# Nanobody contacts on a staphylobilin-producing heme oxygenase

The site on this Bacillales heme oxygenase mixes aromatic and aliphatic side chains with charged and polar ones, spread across helices, strands and loops. A binder must cover the nonpolar surface while leaving the polar groups with partners or access to water. All structures and binding effects here are computed predictions, not measurements.

Target sequence: MFAIMRSITVTEGNSHQVVERFNQADILEEQPGFVDLNIMVKQTRKGEEEVVLLFRWESEEAWKNWEKSDDHVQGHRQKAGQPKPEYVVDSTNAKYDIKAIKTGTSNITKS

Starting nanobody (VHH): DVQLVESGGGLVQPGGSLRLSCAASGFTLSDYNMSWFRQAPGKEREFIGAIFSVGGITYYADSEKGRFTISRDNSKNTLYLQMNSLRPEDTAVYYCAAEQRSSSNLDPWYDYWGQGTLVTVSS

The predicted pose of the binder on its target:
């Protein structure tokens, strides 16, 4: 299993804008081998805020097929060359091989 | 620090050709999805085409198919736009842009932009 972790640092009070953006319906969710997206906000008291987007794929090949797809390419045409919002301080990506998944067992038998 | 610097703009006659360069520093260009845009005076910024990190696949706006070619030289960390059969309508400031890594079409921006290079197509 394969993951991409996008970290987006924003000015104080602006993490909700990133969360709301990525919590919309996305054609990515219909793609073969897409598993899920976790949208996480780092717990902080004051100052810059951080949103982490954890995208999970069944394989790196599934992600590469999405990256090359017409659906992904069409999305680039729609960006209209938008500049980075002033509230975005920094953004990074990292790729991960998921080597193990350990699943909670206490709730599985209830459904 | 990350920089994108466009060069190679200038005055060219209609029907002529021009090659623009976009030199990247502070990151490995081939790990990014790279795009070319242009903005003519009084008009909205227009997508020209992209070269994707995965597979080096190129994609062009329908209006630019066949006249423009995007390429990269990894040894020079440089993106190119070859423009042929230039027309007065191609007069614009040309920008390169980098998207650090895109996993979603909801990612609304490019992370890095160059300052632009002016292309004037005039007789």
């Amino acid at each position: 299993m394969f993951a991409i972790m996008r970290s987006i640092t924003v000015t104080e009070g602006n993490s909700h804008q990133v969360v709301e953006r990525f919590n919309q319906a996305d054609i990515l969710e219909e793609q073969p081998g897409f598993v899920d997206l976790n949208i996480m906000v780092k717990q902080t008291r004051k100052g810059e805020e951080e949103v982490v987007l954890l995208f999970r794929w069944e394989s790196e090949e599934a992600w590469k097929n999405w990256e090359k797809s017409d659906d992904h390419v069409q999305g680039h045409r729609q960006k209209a060359g938008q500049p980075k919002p002033e509230y975005v301080v920094d953004s990074t990506n990292a790729k991960y091989d998921i080597k193990a998944i350990k699943t909670g067992t206490s709730n599985i038998t209830k459904s | 620090d990350v920089q994108l610097v466009e060069s190679g703009g200038g005055l060219v006659q209609p029907g002529g050709s021009l090659r623009l360069s976009c030199a990247a520093s502070g990151f490995t260009l081939s790990d990014y999805n790279m795009s070319w845009f242009r903005q003519a005076p009084g008009k909205e910024r227009e997508f020209i085409g992209a070269i994707f990190s995965v597979g080096g696949i190129t994609y062009y706006a329908d209006s630019e198919k066949g006249r423009f070619t995007i390429s990269r030289d990894n040894s020079k960390n440089t993106l190119y736009l070859q423009m042929n059969s230039l027309r007065p309508e191609d007069t614009a400031v040309y920008y390169c842009a980098a998207e650090q890594r895109s996993s979603s079409n909801l990612d609304p921006w490019y992370d890095y932009w160059g300052q632009g290079t002016l292309v004037t197509v005039s007789s």

Numbering is sequential along each chain, without an antibody scheme. All mutations are in the binder, and each design is built on and compared with the best design so far.

## The CDR3 loop and neighboring CDR2

L106P, in CDR3, is predicted to bind worse. Leu106 rests against target Phe22, Gln24 and Asp26 and hydrogen-bonds to Arg21 through its backbone. Proline exchanges these contacts for a backbone bond to target Lys79. Neighboring contacts also shift, suggesting that its rigid ring reshapes the loop.

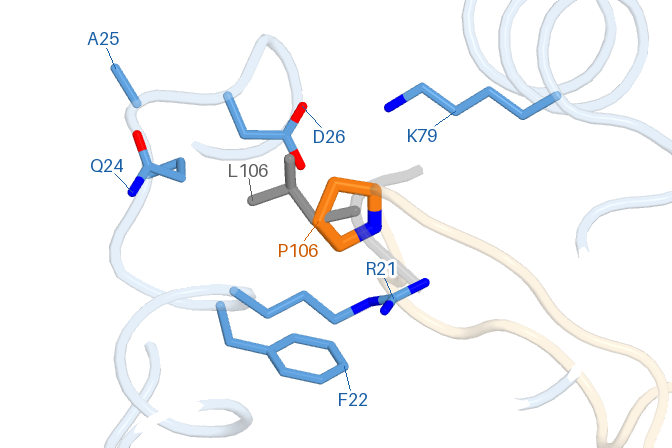
L106P near target Arg21, Phe22, Asp26 and Lys79, with the old side chain gray, the new one orange and target residues blue. Each close-up shows one of several predicted models, with close polar atoms joined by dashes; the text goes by what most predictions agree on, which may be fewer bonds.

S103A/W109D also lowers predicted binding. Binder residue 103 loses its backbone bond to target Trp66. Trp109 covers target Ile8, Lys84, Pro85 and Val88, whereas aspartate retains only Lys84. A small charged group probably suits this largely nonpolar patch poorly, although either mutation could be responsible.

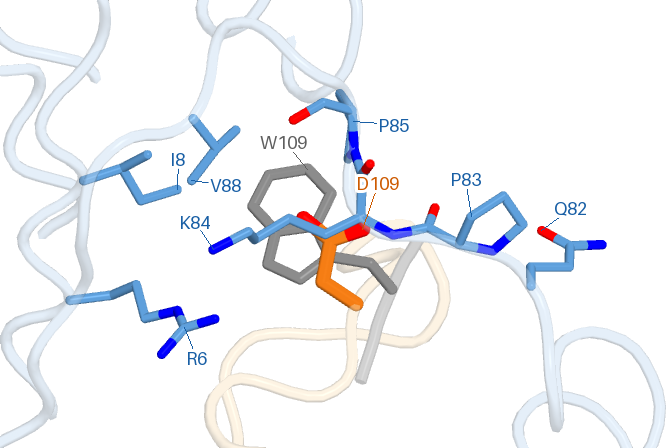
W109D near target Ile8, Lys84, Pro85 and Val88.

S102N leaves predicted binding about the same. Both serine and asparagine only graze the target around Glu67 and Asn93, so little is apparently gained or lost.

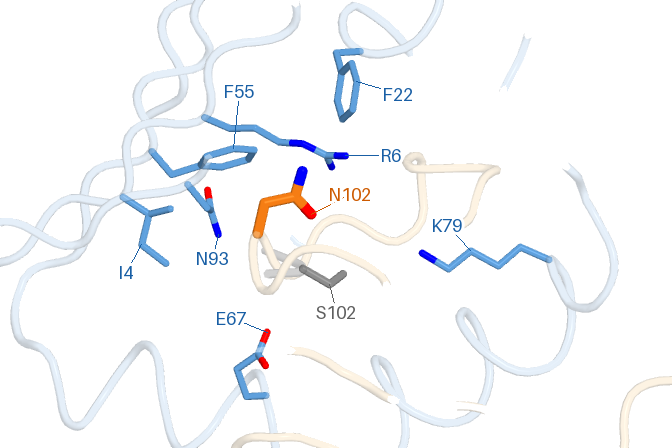
S102N near target Arg6, Glu67 and Asn93.

F52Y, in CDR2, is predicted to bind worse. Both rings lie against target His72, Val73 and His76, so the contacts do not explain the decline.

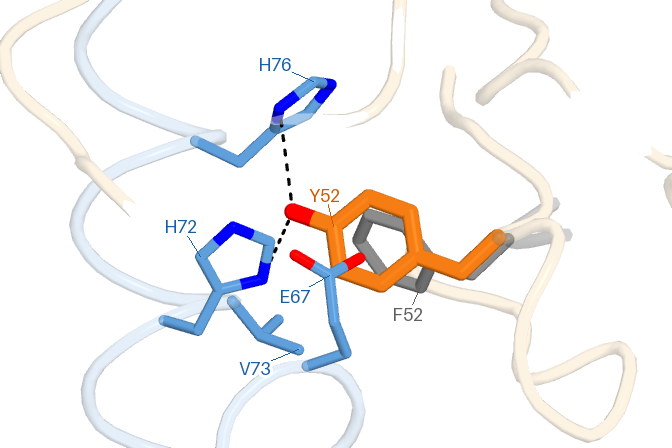
F52Y near target His72, Val73 and His76.

With E99A/Q100T/N105F/W109V, the nanobody is predicted to bind far worse. The original CDR3 residues provide a salt bridge to target Lys79, hydrogen bonds to His76, Ser91 and Asp71, and cover for the Ile8 patch. The variant cannot be placed reliably, leaving the cause unresolved.

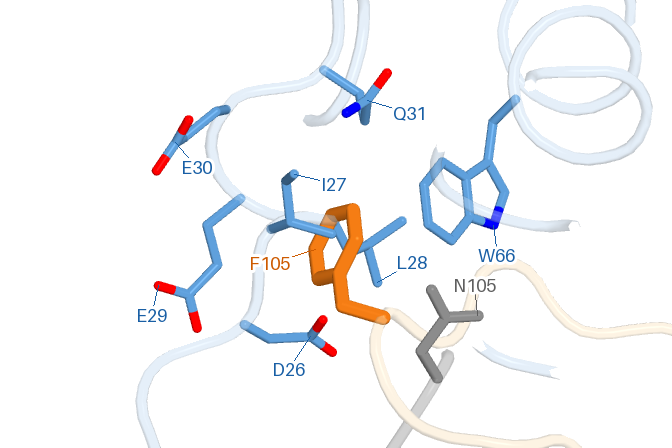
N105F laid onto the earlier design's pose, near target Asp26, Leu28 and Trp66.

R101H/S102N/S104W/N105L is predicted to bind about equally well. His101 avoids arginine's like-charge approach to target Lys95 but loses the backbone bond to Asn93, and binder Asn102 makes only glancing contact. Trp104 touches target Phe22 and Asp26 without serine's hydrogen bond. Leu105 keeps asparagine's packing and adds target Asp26, but drops the bond to Asp71. Gains and losses may cancel.

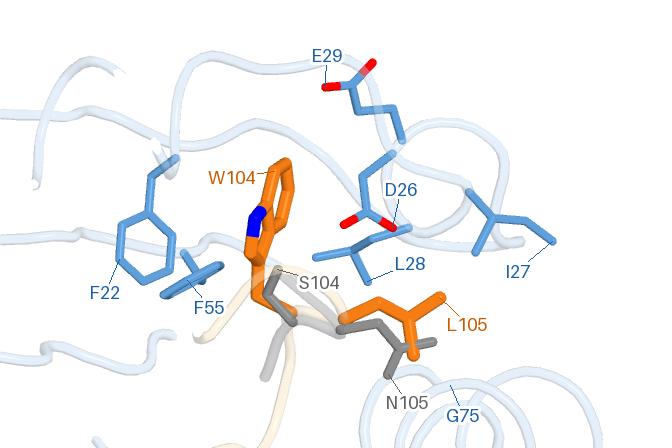
N105L and S104W near target Phe22, Asp26 and Gly75.

E99H/W109V makes predicted binding far worse, and no dependable pose emerges. The mutations remove the carboxylate facing target His76 and Lys79 and shrink the side chain covering Pro85 and Val88. Either loss could matter.

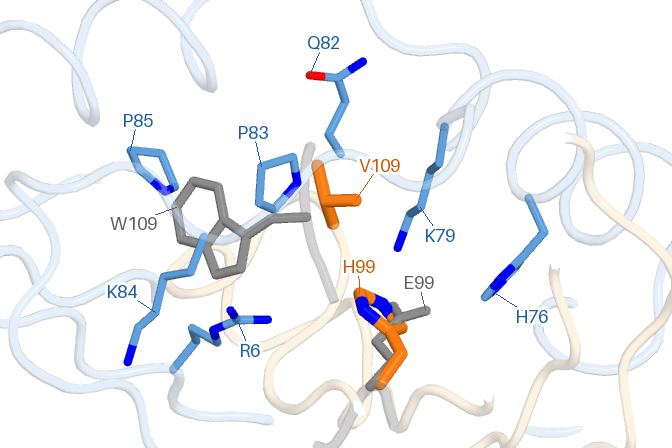
W109V and E99H laid onto the earlier design's pose, near target His76, Lys79 and Pro85.

## The target's His76 helix and Arg21 edge

Y59E/E99W is predicted to bind worse. In CDR2, Glu59 replaces tyrosine's hydrogen bond to target Arg77 with a salt bridge. Trp99 lies against target His72 and His76 but gives up glutamate's polar bonds to His76 and Lys79, a loss that may outweigh the new charge pair.

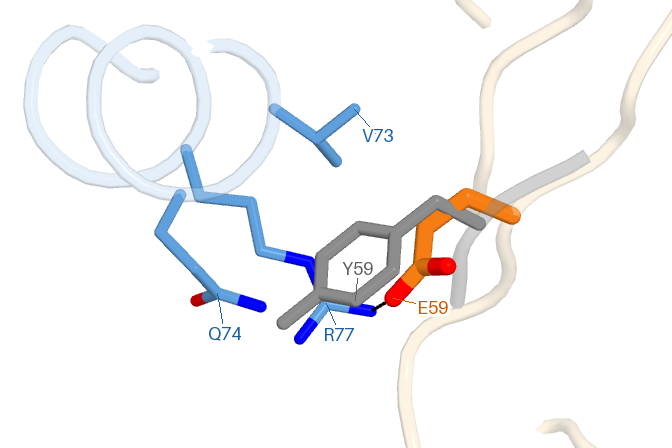
Y59E near target Val73 and Arg77.

For L106Y/D111Q, predicted binding is essentially unchanged. Tyr106 loses leucine's close contacts, and Gln111 trades a salt bridge with target Arg6 for a hydrogen bond to the Ser91 backbone. Binder Glu99 also loses its salt bridge. These interactions thus appear replaceable, which points toward backbone geometry as the difficulty with Pro106.

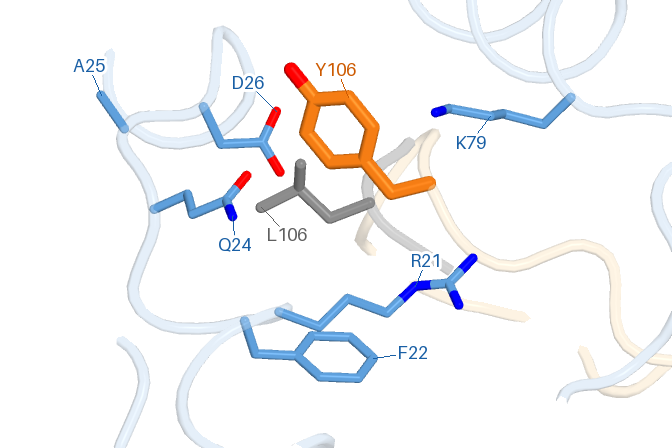
L106Y near target Arg21, Phe22 and Asp26.

R101G/S102M likewise has little predicted effect. Gly101 keeps the backbone bond to target Asn93, suggesting that the arginine side chain is dispensable. Met102 reaches target His76, while binder Ser103 loses its bond to target Trp66.

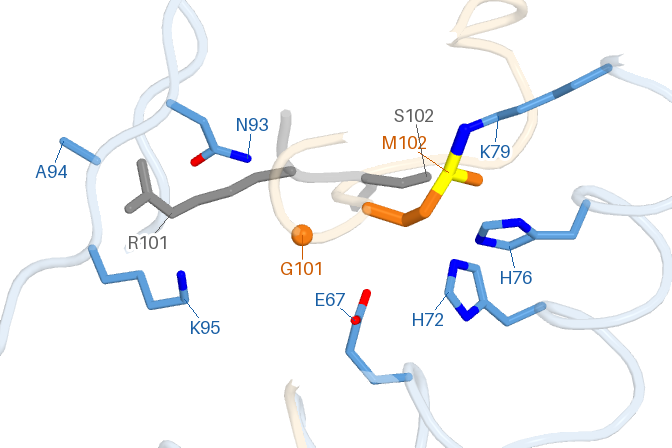
S102M and R101G near target His76, Asn93 and Lys95.

P108N is predicted to bind better and is carried forward. Proline simply rests against target Arg21, whereas asparagine hydrogen-bonds to it and also contacts Lys79. A neutral amide plausibly suits these basic neighbors. Elsewhere, binder Tyr59 moves its hydrogen bond from target Arg77 to His76.

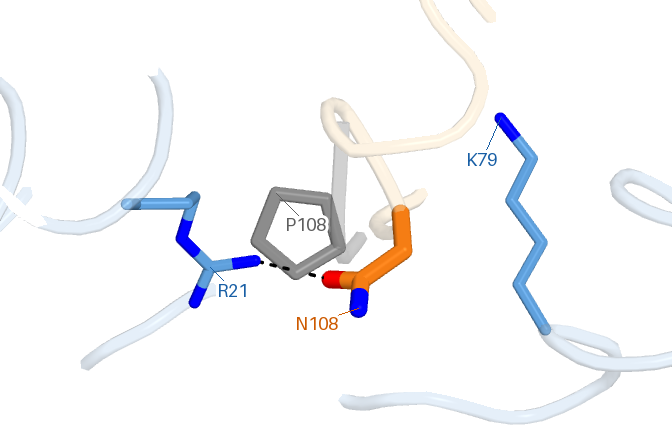
P108N near target Arg21 and Lys79.

F52P/L106I, added to the Asn108 design, is predicted to bind far worse. Proline removes an aromatic ring from the target's His76 helix and may distort CDR2, while isoleucine introduces branching next to the CDR3 backbone. The modelled placement is too uncertain to separate these explanations.

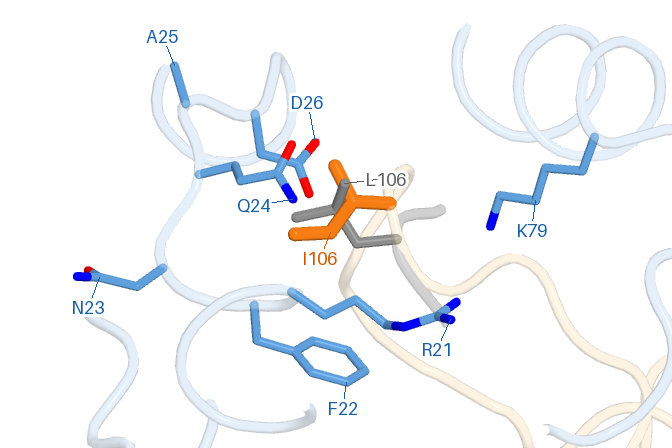
L106I near target Arg21, Phe22, Gln24 and Asp26.

## The surface around target Phe55 and Trp63

With S104F, predicted binding is far worse. Serine's hydrogen bond to target Asp26 gives way to packing against Phe22, Asp26, Leu28, Leu37 and Phe55. Meanwhile, binder Leu106 leaves target Phe22, and binder Asn108 loses its bond to target Arg21. The ring may displace its neighbors, but tryptophan was tolerated here alongside other mutations, so any cost of bulk seems to depend on the surrounding loop.

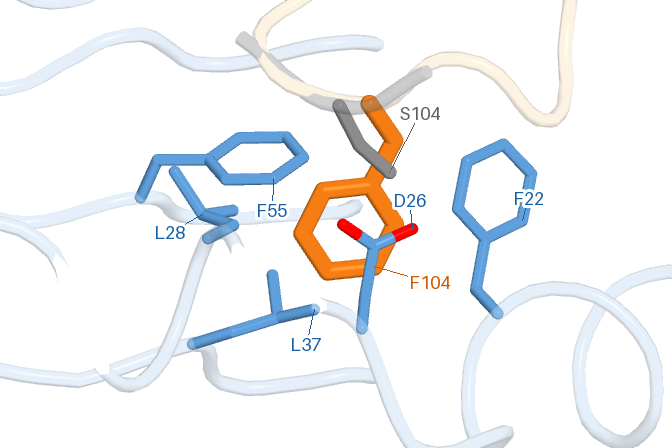
S104F near target Phe22, Asp26, Leu28, Leu37 and Phe55.

D31N/E99D/S103R/Y110H is also predicted to bind far worse. Arg103 loses serine's hydrogen bonds to target Trp57 and Trp66 and brings a positive charge close to Arg6. The shorter Asp99 keeps the bond to target His76 but not the salt bridge to Lys79. Asn31 in CDR1 makes no lasting contact, and His110 gains a bond to target Gly81. The altered charge interactions are plausible causes, though neither is isolated.

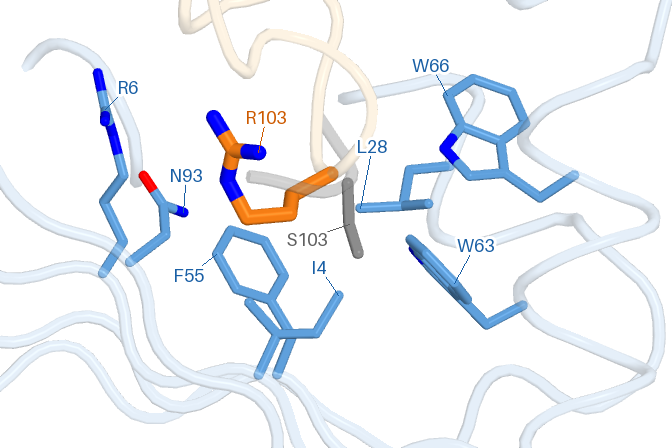
S103R near target Ile4, Arg6, Phe55 and Asn93.

V54L/S102D is predicted to bind worse. Leu54 in CDR2 loses valine's contact with target Trp63. Asp102 forms a salt bridge with target Arg6, but binder Asp111 loses its own, so the new acid may merely take over an existing partner.

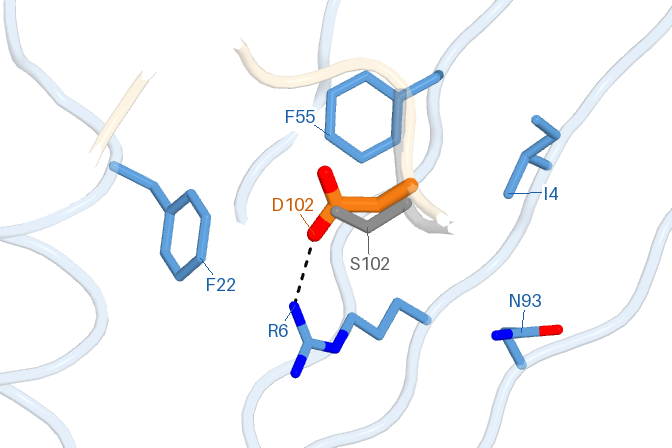
S102D near target Arg6 and Phe55.

F52M/R101P/S102T/S103G is predicted to bind better, and all four mutations are kept. Met52 retains only target His76 among the former ring's contacts. Pro101 preserves contact with target Trp63 and the backbone bond to Asn93 while removing the positive charge near Lys95. Thr102 touches target Phe55 as well as Arg6. Gly103 gives up serine's side-chain contacts but bonds through its backbone to target Glu67 as well as Trp66. Reduced repulsion and a closer backbone fit may together explain the gain.

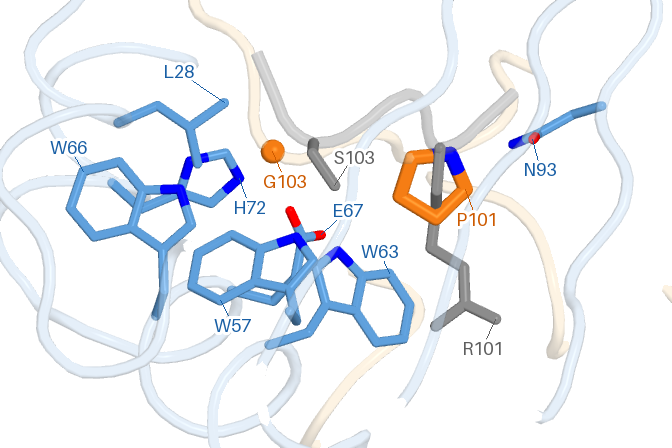
S103G and R101P near target Trp63, Trp66, Glu67 and Asn93.

Adding S53W/N105L improves predicted binding, and both are retained. Ser53 in CDR2 has no persistent contact, whereas tryptophan lies against target Trp63, Lys64 and Glu67 and hydrogen-bonds to Glu67. It takes over the first two contacts from binder Val54. Leu105 meets target Gly75, and its backbone bond moves from Asp26 to Lys79. The indole's broad face and donor group plausibly suit this mixed surface, but neither mutation is tested alone.

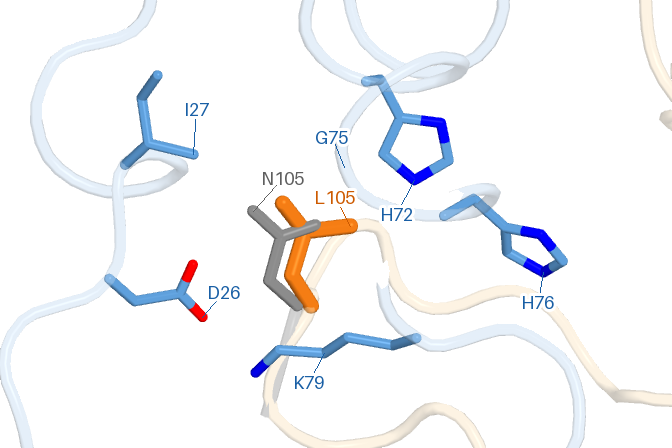
N105L near target Asp26, Gly75 and Lys79.

## The whole interface

The best design overall carries F52M/S53W/R101P/S102T/S103G/N105L/P108N. It is predicted to bind far better than the starting nanobody, and its interface is modelled with confidence.

Final sequence: DVQLVESGGGLVQPGGSLRLSCAASGFTLSDYNMSWFRQAPGKEREFIGAIMWVGGITYYADSEKGRFTISRDNSKNTLYLQMNSLRPEDTAVYYCAAEQPTGSLLDNWYDYWGQGTLVTVSS

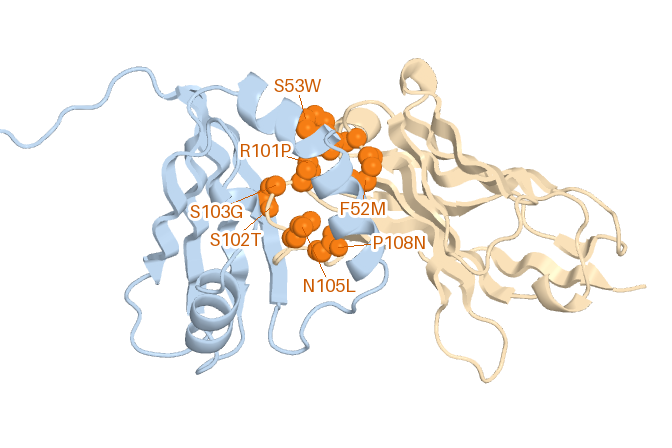
The final complex, with the target pale blue, the binder pale orange and side chains that differ from the start as orange spheres.

The predictions favor an interface carried mainly by CDR3. Binder Trp109 supplies a large aromatic group for target Ile8, Pro85 and Val88, and binder Glu99 supplies a hydrogen-bond partner for target His76. Every design replacing either fares worse, although always with other mutations present. The favored loop also has acids at 107 and 111 facing target Arg6, a small polar Ser104 facing target Asp26, and leucines at 105 and 106. Asn108, a neutral polar residue beside target Lys79, is the only gain traced to a single mutation, though its bond to target Arg21 is absent from the final model.

As parts of combined changes, the predictions also favor a compact, uncharged Pro101–Thr102–Gly103 segment and, in CDR2, Met52 against target His76 and Trp53 against target Trp63 and Glu67. They disfavor binder Tyr52, Phe104 and Pro106 and, less certainly, proline at 52, arginine at 103 and an extra acid at 102. At this site, added packing or a new salt bridge is not enough to improve predicted binding when neighboring contacts are lost in exchange.